The target is a TetR family transcriptional regulator C-terminal domain-containing protein from Streptomyces.

Target sequence: MNRHASRALAEPTSDAVATAVLHGTVEAATMPGLPTGCLGVQGALATGDDSRPVRDALIAWREDGRAHLTRRFQQAVDAGDLPPSTDPHLLALYLRTVANGIAVQAASGSSRPELLQVANLALGSWPKQ

Starting minibinder: DELSDKELRPAKKKLRAFMKLLRKLEEANDDEDAREFRSLRRVIENIAEASDTNPELRRRIKKYAGYAAQDLYFYARMYGGDEDDVEDILRQ

Structure prediction before any mutation:
Amino acid sequence: MNRHASRALAEPTSDAVATAVLHGTVEAATMPGLPTGCLGVQGALATGDDSRPVRDALIAWREDGRAHLTRRFQQAVDAGDLPPSTDPHLLALYLRTVANGIAVQAASGSSRPELLQVANLALGSWPKQ
Amino acid sequence: DELSDKELRPAKKKLRAFMKLLRKLEEANDDEDAREFRSLRRVIENIAEASDTNPELRRRIKKYAGYAAQDLYFYARMYGGDEDDVEDILRQ
């Protein structure tokens, strides 16, 4: 079943949340039968004045997604799961930066196993108490 | 170079179905979490609208529908959506 344990943001630790984010990104970006790449990067390549609402909407969407993760990582700091010195905004940005890079590399032909190794390398740097 | 109406119409139909799935996620989540789903729905809506007059978006509309599917698969994992609903739309 593909939908057991389906709420990654509800995972008990930030490490588990971050793992679900990066592994989910690898899986989504390498799904057979779907184009490689991501909407955030490929949508931004649209040009012309009549594509400005698309670019503005993409900016807002990226910001909302980052804010969502920031709130979750702030909760992790408050709960003692992450060190008190953690900047939740920076951590959310880091995670989204890695996820976007994974999507770009999938579009360039990198394989799912390679991208899982990248995800796990990034997760090895995750802050710990 | 440009997609015919025969090709554009099915891709836009998938985009609208994905917007409907995003409304389900909005209704199932609190207001703060729903903001992200609402903003993606606006992205998809703007792409569908701009494809009527923007040749580059029109040419790429099938790819954009595929990218939207990728995001909805990801959201199913993150926020408790149903991946089978995304697969059903892709098969349409």
């Amino acid at each position: 079943m593909n939908r057991h344990a389906s709420r990654a943001l509800a995972e008990p630790t930030s490490d588990a949340v971050a793992t679900a984010v990066l592994h989910g990104t690898v899986e989504a970006a390498t799904m057979p039968g779907l184009p490689t790449g991501c909407l955030g990067v490929q949508g931004a390549l649209a040009t012309g004045d009549d594509s400005r609402p698309v670019r503005d909407a993409l900016i807002a969407w990226r910001e909302d997604g980052r804010a969502h993760l920031t709130r979750r990582f702030q909760q992790a700091v408050d709960a003692g799961d992450l060190p008190p010195s953690t900047d939740p905004h920076l951590l959310a940005l880091y995670l989204r930066t890695v996820a976007n890079g994974i999507a770009v590399q999938a579009a360039s032909g990198s394989s799912r196993p390679e991208l899982l190794q990248v995800a796990n390398l990034a997760l090895g740097s995750w802050p710990k108490q | 170079d440009e997609l015919s109406d025969k090709e554009l119409r099915p891709a836009k139909k998938k985009l609208r179905a994905f917007m409907k799935l995003l409304r389900k996620l909005e209704e199932a989540n609190d207001d703060e979490d729903a903001r992200e789903f609402r903003s993606l729905r606006r992205v998809i809506e703007n792409i569908a609208e701009a494809s009527d007059t923007n040749p580059e978006l029109r040419r790429r509309i099938k790819k954009y529908a595929g990218y939207a599917a990728q995001d909805l698969y990801f959201y199913a994992r993150m926020y408790g959506g149903d991946e089978d609903d995304v697969e059903d739309i892709l098969r349409q």

All structures here are predicted, and every binding outcome is computed from them rather than measured.

## Step 1: Tyr79Phe

Binder Tyr79 lies against target Leu9 and His68. Does its hydroxyl matter?

Result: Predicted binding is essentially unchanged, so the starting design remains the parent sequence. Phenylalanine keeps both contacts, suggesting that the ring is enough.

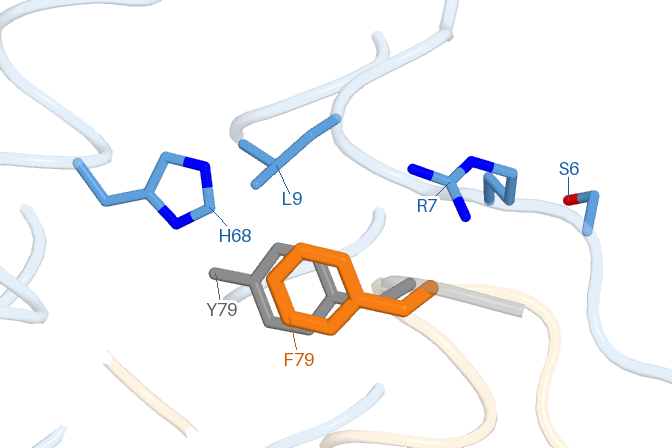
Tyr79Phe near target Arg7, Leu9 and His68, with the old side chain gray, the new one orange and target residues blue. Here and below, any dashes link polar atoms that lie close in one sampled model; the discussion ignores those that don't recur across predictions.

## Step 2: Gln70Pro

In the binder's third helix, Gln70 touches target Leu34 and hydrogen-bonds to the backbone of Ala28 and Pro35. What happens with proline?

Result: The modelled interface holds steady, and the edit is not kept. Proline only grazes the target, but binder Tyr67 and Asp71 gain hydrogen bonds to the target's Leu39 backbone, which may compensate.

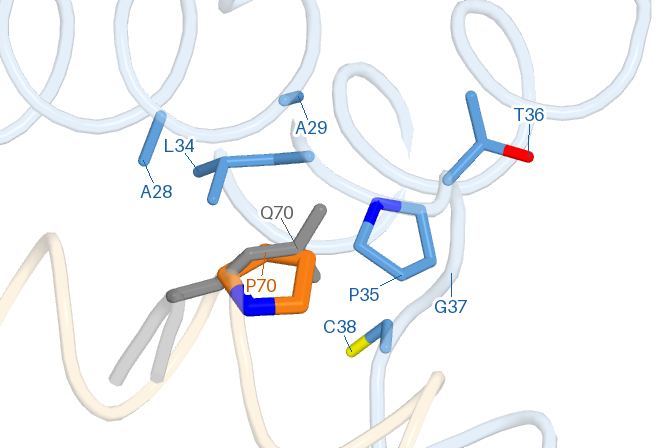
Gln70Pro beside target Ala28, Leu34, Pro35 and Gly37.

## Step 3: Glu36Lys

Glu36, in the binder's second helix, rests on target Asp64 and Gly65 and hydrogen-bonds to His68. What does reversing its charge do?

Result: The edit is predicted to impair binding and is dropped. Lysine touches His68 but loses the hydrogen bond and both other contacts. A carboxylate can accept a hydrogen bond from histidine, which probably suits this site better.

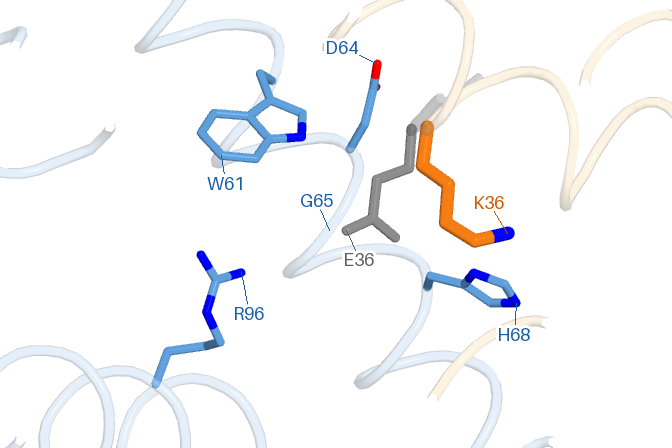
Glu36Lys with target Asp64, Gly65 and His68.

## Step 4: Leu40Trp + Phe74Leu + Gly80Thr

Binder Leu40 contacts target Trp61, Phe74 covers target Val21 and Gly24, and the loop residue Gly80 skims target Ser6 and Arg7. How does resizing all three play out?

Result: The modelled interface deteriorates sharply, and the parent sequence stays. Trp40 still meets Trp61 and Thr80 hardly engages, while Leu74 trades Val21 for Thr25. Losing a broad ring over the target's glycine could be costly, though no edit is isolated.

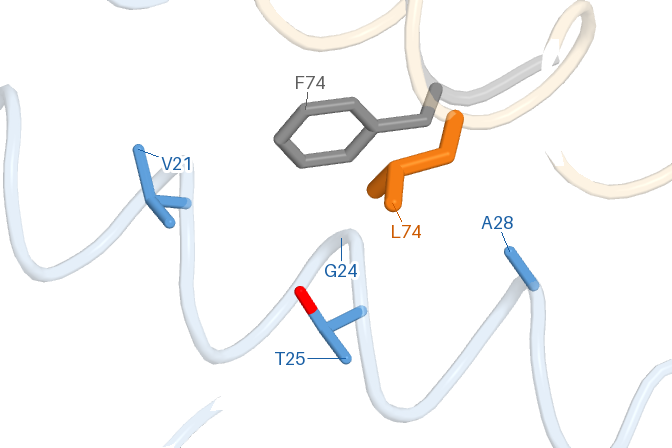
Phe74Leu against target Val21, Gly24 and Thr25.

## Step 5: Glu36Phe + Tyr75Leu + Asp82His

Binder Glu36 and Tyr75 hydrogen-bond to target His68 and Trp61 respectively, and Asp82 forms a salt bridge with target Arg3. Can other side chains stand in?

Result: The set is predicted to impair binding severely and is discarded. Phe36 lies on target Trp61, Asp64 and Gly65, while Leu75 and His82 make no lasting contact. Three polar links disappear together, which plausibly outweighs the new packing.

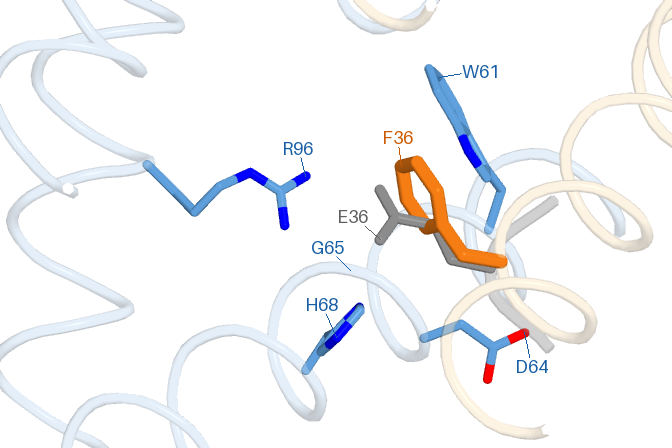
Glu36Phe with target Trp61, Asp64, Gly65 and His68.

## Step 6: Met78Leu

Binder Met78 touches target Ala8, Ala20 and Val21 and shares a backbone hydrogen bond with Ala8. How does a branched side chain fare?

Result: Predicted binding stays about level, and the parent sequence keeps methionine. Leucine holds only Ala8, but the backbone bond survives and may matter more than side-chain shape.

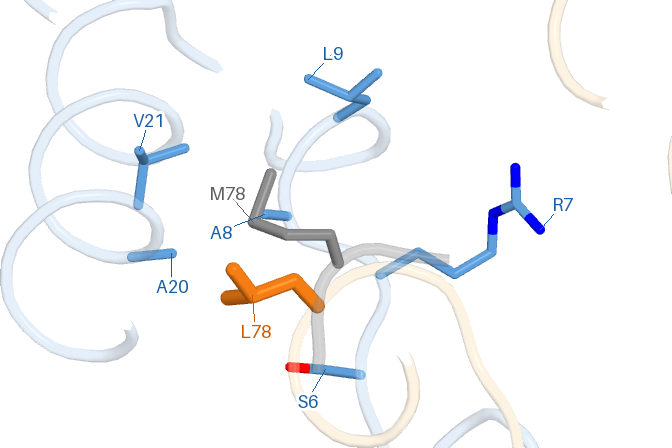
Met78Leu among target Ala8, Ala20 and Val21.

## Step 7: Asn54Ser

In the loop between the binder's second and third helices, Asn54 hydrogen-bonds to target Asp50 and the Thr47 backbone. What does a shorter polar residue do?

Result: The modelled interface improves, and this becomes the parent sequence. Serine keeps only the Asp50 bond, while binder Gln70 gains one to the target's Gly37 backbone. The smaller residue may let the third helix settle differently, though the local contacts do not explain the gain.

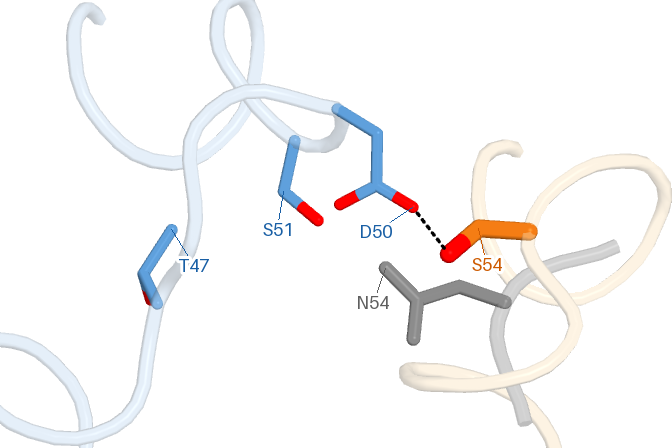
Asn54Ser beside target Thr47, Asp50 and Ser51.

## Step 8: Leu40Glu + Tyr67Lys + Asp71Tyr

Binder Leu40 touches target Trp61, and Tyr67 spreads over target Gly37, Cys38, Leu39, Gln42 and Gly43. Binder Asp71 contacts Trp61 and bonds to the Leu39 backbone. How does this region take new chemistry?

Result: The trio is predicted to impair binding drastically and is rejected. The model cannot place the binder reliably, so the new contacts are unknown. Charges in place of packing residues, and extra bulk at 71, are all plausible causes.

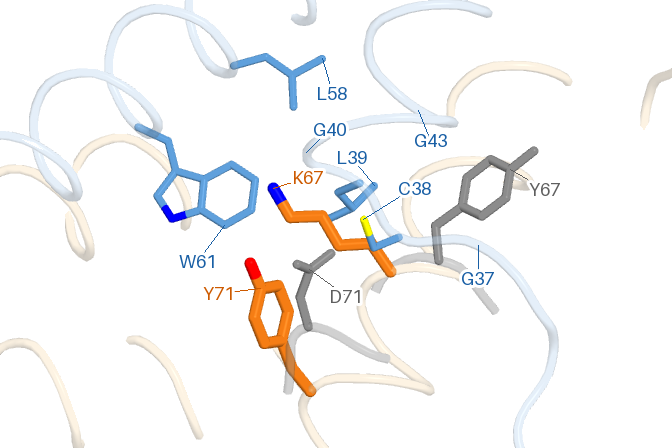
Tyr67Lys and Asp71Tyr laid onto the parent sequence's pose, near target Cys38, Leu39 and Trp61.

## Step 9: Asp33Tyr + Leu40Phe + Val43Ala

Binder Asp33 hydrogen-bonds to target His68 and pairs with Arg71. Binder Leu40 and Val43 both touch target Trp61, with Val43 also reaching Ala57 and Leu58. What follows from two added rings and one trimmed side chain?

Result: The modelled interface deteriorates greatly, so none is kept. Tyr33 and Ala43 have no stable contacts, and Phe40 shifts to target Leu39 and Leu58. Removing valine's hydrophobic bulk may unseat the helix, but the other edits could contribute.

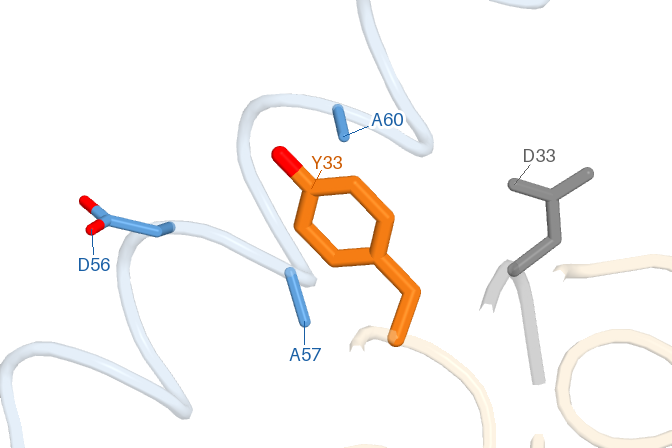
Asp33Tyr near target Asp56, Ala57 and Ala60, with the old binder laid onto the new pose.

## Step 10: Met19Arg + Ala50Leu + Lys63Arg

Binder Ala50 brushes target Val54, while Met19 and Lys63 have no steady hold on the target. What do longer side chains bring?

Result: They are predicted to impair binding, and the parent sequence stands. Leu50 reaches target Pro53 and Arg63 reaches Pro35, while Arg19 makes no contact. However, binder Val43 loses target Trp61 and Gln70 loses its Gly37 bond, so gains at the edge may disturb the centre.

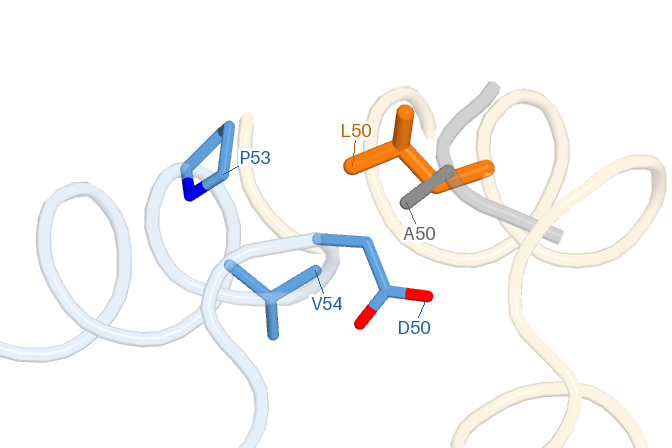
Ala50Leu near target Asp50, Pro53 and Val54.

## Step 11: Tyr64Leu + Asp71Ser + Met78Leu

Binder Tyr64 touches target Gly43 and hydrogen-bonds to Thr47. Binder Asp71 engages target Cys38, Leu39 and Trp61, and Met78 meets target Ala8 and Val21. Are these particular side chains needed?

Result: Predicted binding hardly moves, and the edits are left behind. Leu64 keeps Gly43, Ser71 keeps Trp61, and Leu78 keeps its partners and adds Ala20. The lost hydrogen bonds at 64 and 71 appear dispensable in this combination.

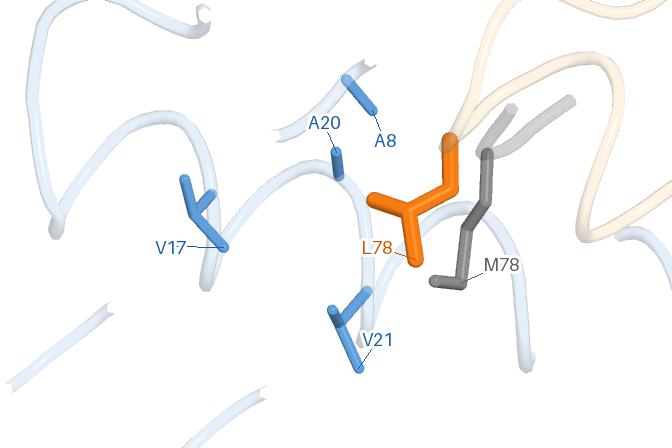
Met78Leu with target Ala8, Val17, Ala20 and Val21.

## Step 12: Gln70Phe + Arg77Tyr + Tyr79Phe

Binder Gln70 sits on target Ala28, Ala29, Gly37 and Cys38, Arg77 forms a salt bridge with target Glu27, and Tyr79 touches target Leu9 and His68. How does a more aromatic, less polar face perform?

Result: The modelled interface is about the same, so the parent sequence is retained. Phe70 adds target Ala103, Tyr77 covers Gly24 and Glu27, and Phe79 only skims Leu9. Added packing may offset the lost polar links.

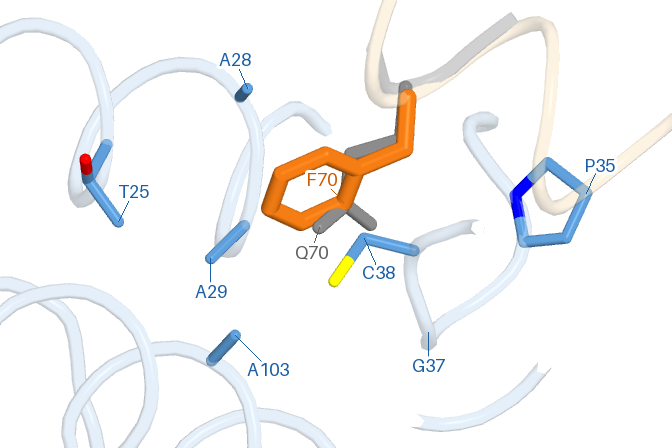
Gln70Phe among target Ala28, Ala29, Gly37, Cys38 and Ala103.

## Step 13: Ala28Arg + Asp33Ala + Glu87Leu

Binder Asp33 bonds to target His68 and Arg71, whereas binder Ala28 and Glu87, in the first and fourth helices, make no regular contact. What comes of removing two acids and adding a base?

Result: The combination is predicted to improve binding, and all three edits enter the parent sequence. Leu87 settles on target Leu34, while Arg28 and Ala33 just graze His4 and His68 respectively. The leucine pairing is a plausible source of the gain, and binder Glu32 still pairs with Arg71, but no edit can be credited alone.

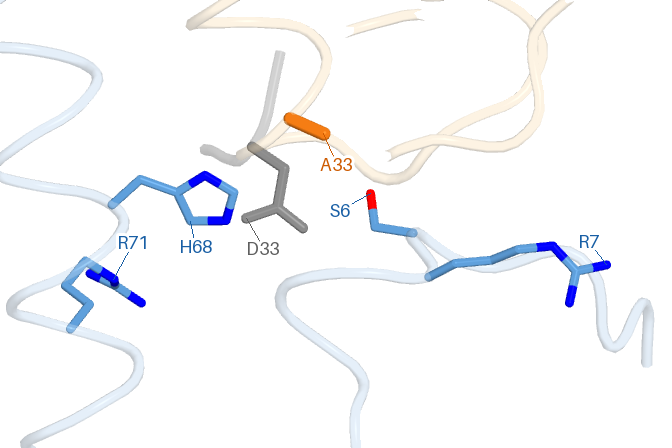
Asp33Ala beside target His68 and Arg71.

## Step 14: Glu32Asp + Arg60Asn + Arg77Tyr

Binder Glu32 touches target His68 and pairs with Arg71, Arg60 brushes target Ala46, and Arg77 pairs with target Glu27. What does altering these charged residues do?

Result: Predicted binding is much as before, and the edits are not adopted. Asp32 preserves both interactions, so either acid seems to serve. Asn60 loses contact, and Tyr77 lies against target His4, Gly24 and Glu27.

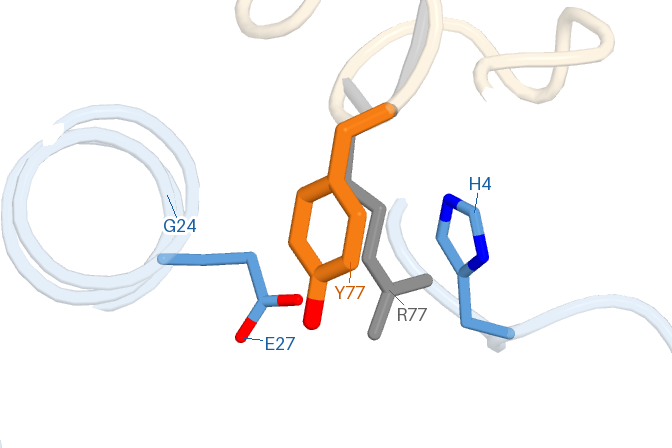
Arg77Tyr with target His4, Gly24 and Glu27.

## Step 15: Arg77Tyr

What happens when binder Arg77, the salt-bridge partner of target Glu27, is the only residue replaced?

Result: The modelled interface shows no real change, and arginine stays. Tyrosine again meets target His4, Gly24 and Glu27, suggesting that ring packing substitutes for the charge pair.

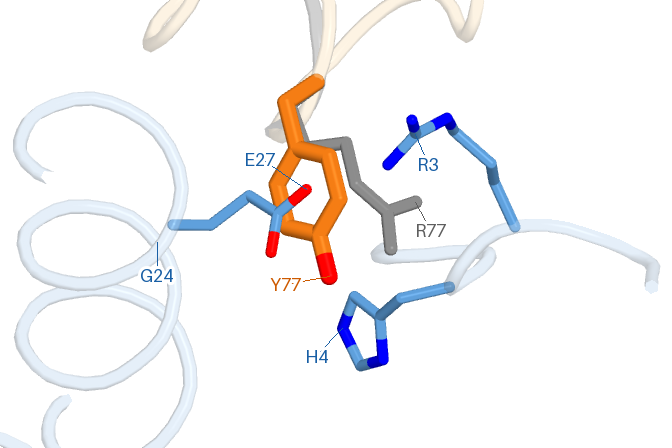
Arg77Tyr near target Arg3, His4, Gly24 and Glu27.

## Step 16: Arg16Tyr + Leu40Phe + Glu56Arg

Binder Arg16 has no consistent contact, Leu40 touches target Trp61, and Glu56 lies at the fringe of target Asp50. How do two rings and a charge reversal fare?

Result: Predicted binding remains comparable, and the parent sequence is unchanged. Tyr16 makes no contact, Phe40 adds target Leu39, and Arg56 forms a salt bridge with Asp50. These additions bring no clear benefit, but they suggest Phe40 alone does not explain step 9.

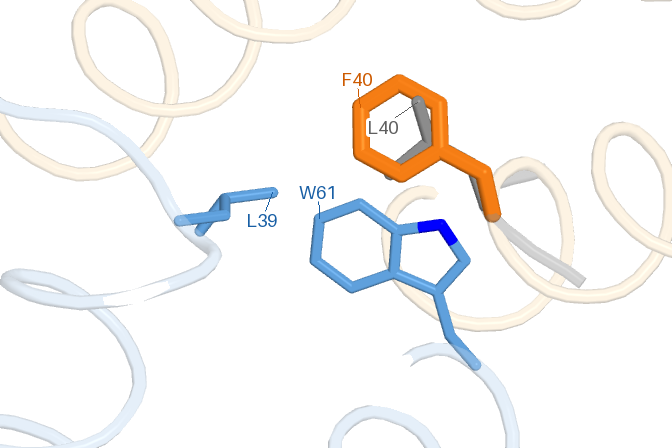
Leu40Phe against target Leu39 and Trp61.

## What the predictions favor

The best design carries Asn54Ser + Ala28Arg + Asp33Ala + Glu87Leu and is predicted to bind better than the starting design, with a confidently modelled interface.

Final sequence: DELSDKELRPAKKKLRAFMKLLRKLEERNDDEAAREFRSLRRVIENIAEASDTSPELRRRIKKYAGYAAQDLYFYARMYGGDEDDVLDILRQ

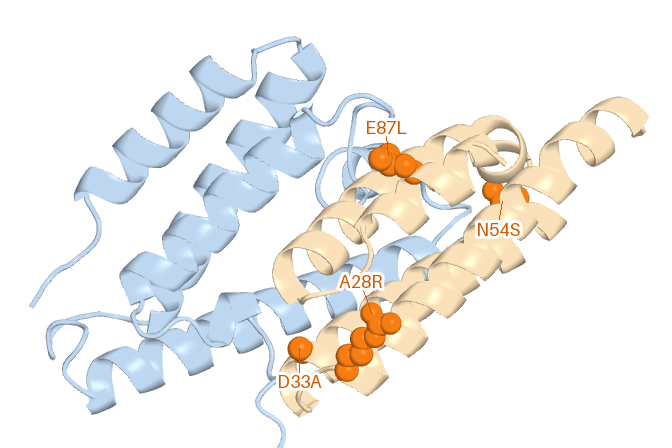
The final complex, with the target pale blue, the binder pale orange and side chains that differ from the start as orange spheres.

The predictions favor hydrophobic packing from the binder's second and third helices. Binder Leu40, Val43 and Tyr75 gather around target Trp61, Tyr67 covers the stretch from target Gly37 to Gly43, and Phe74 lies over target Val21 and Gly24. Their importance is inferred from combined edits. Binder Leu87 and Leu90 extend the packing to target Leu34.

Among polar positions, the models favor glutamate at binder 36 for target His68 and serine at 54 for target Asp50, and they accept either acid at 32 for target Arg71. Binder positions 64, 70, 77, 78 and 79 tolerate the substitutions tried, as does 71 with serine.

The predictions argue against lysine at binder 36, and against combinations that shrink or charge the central packing residues or strip several polar links at once. Extra contacts at the rim do not reliably improve predicted binding.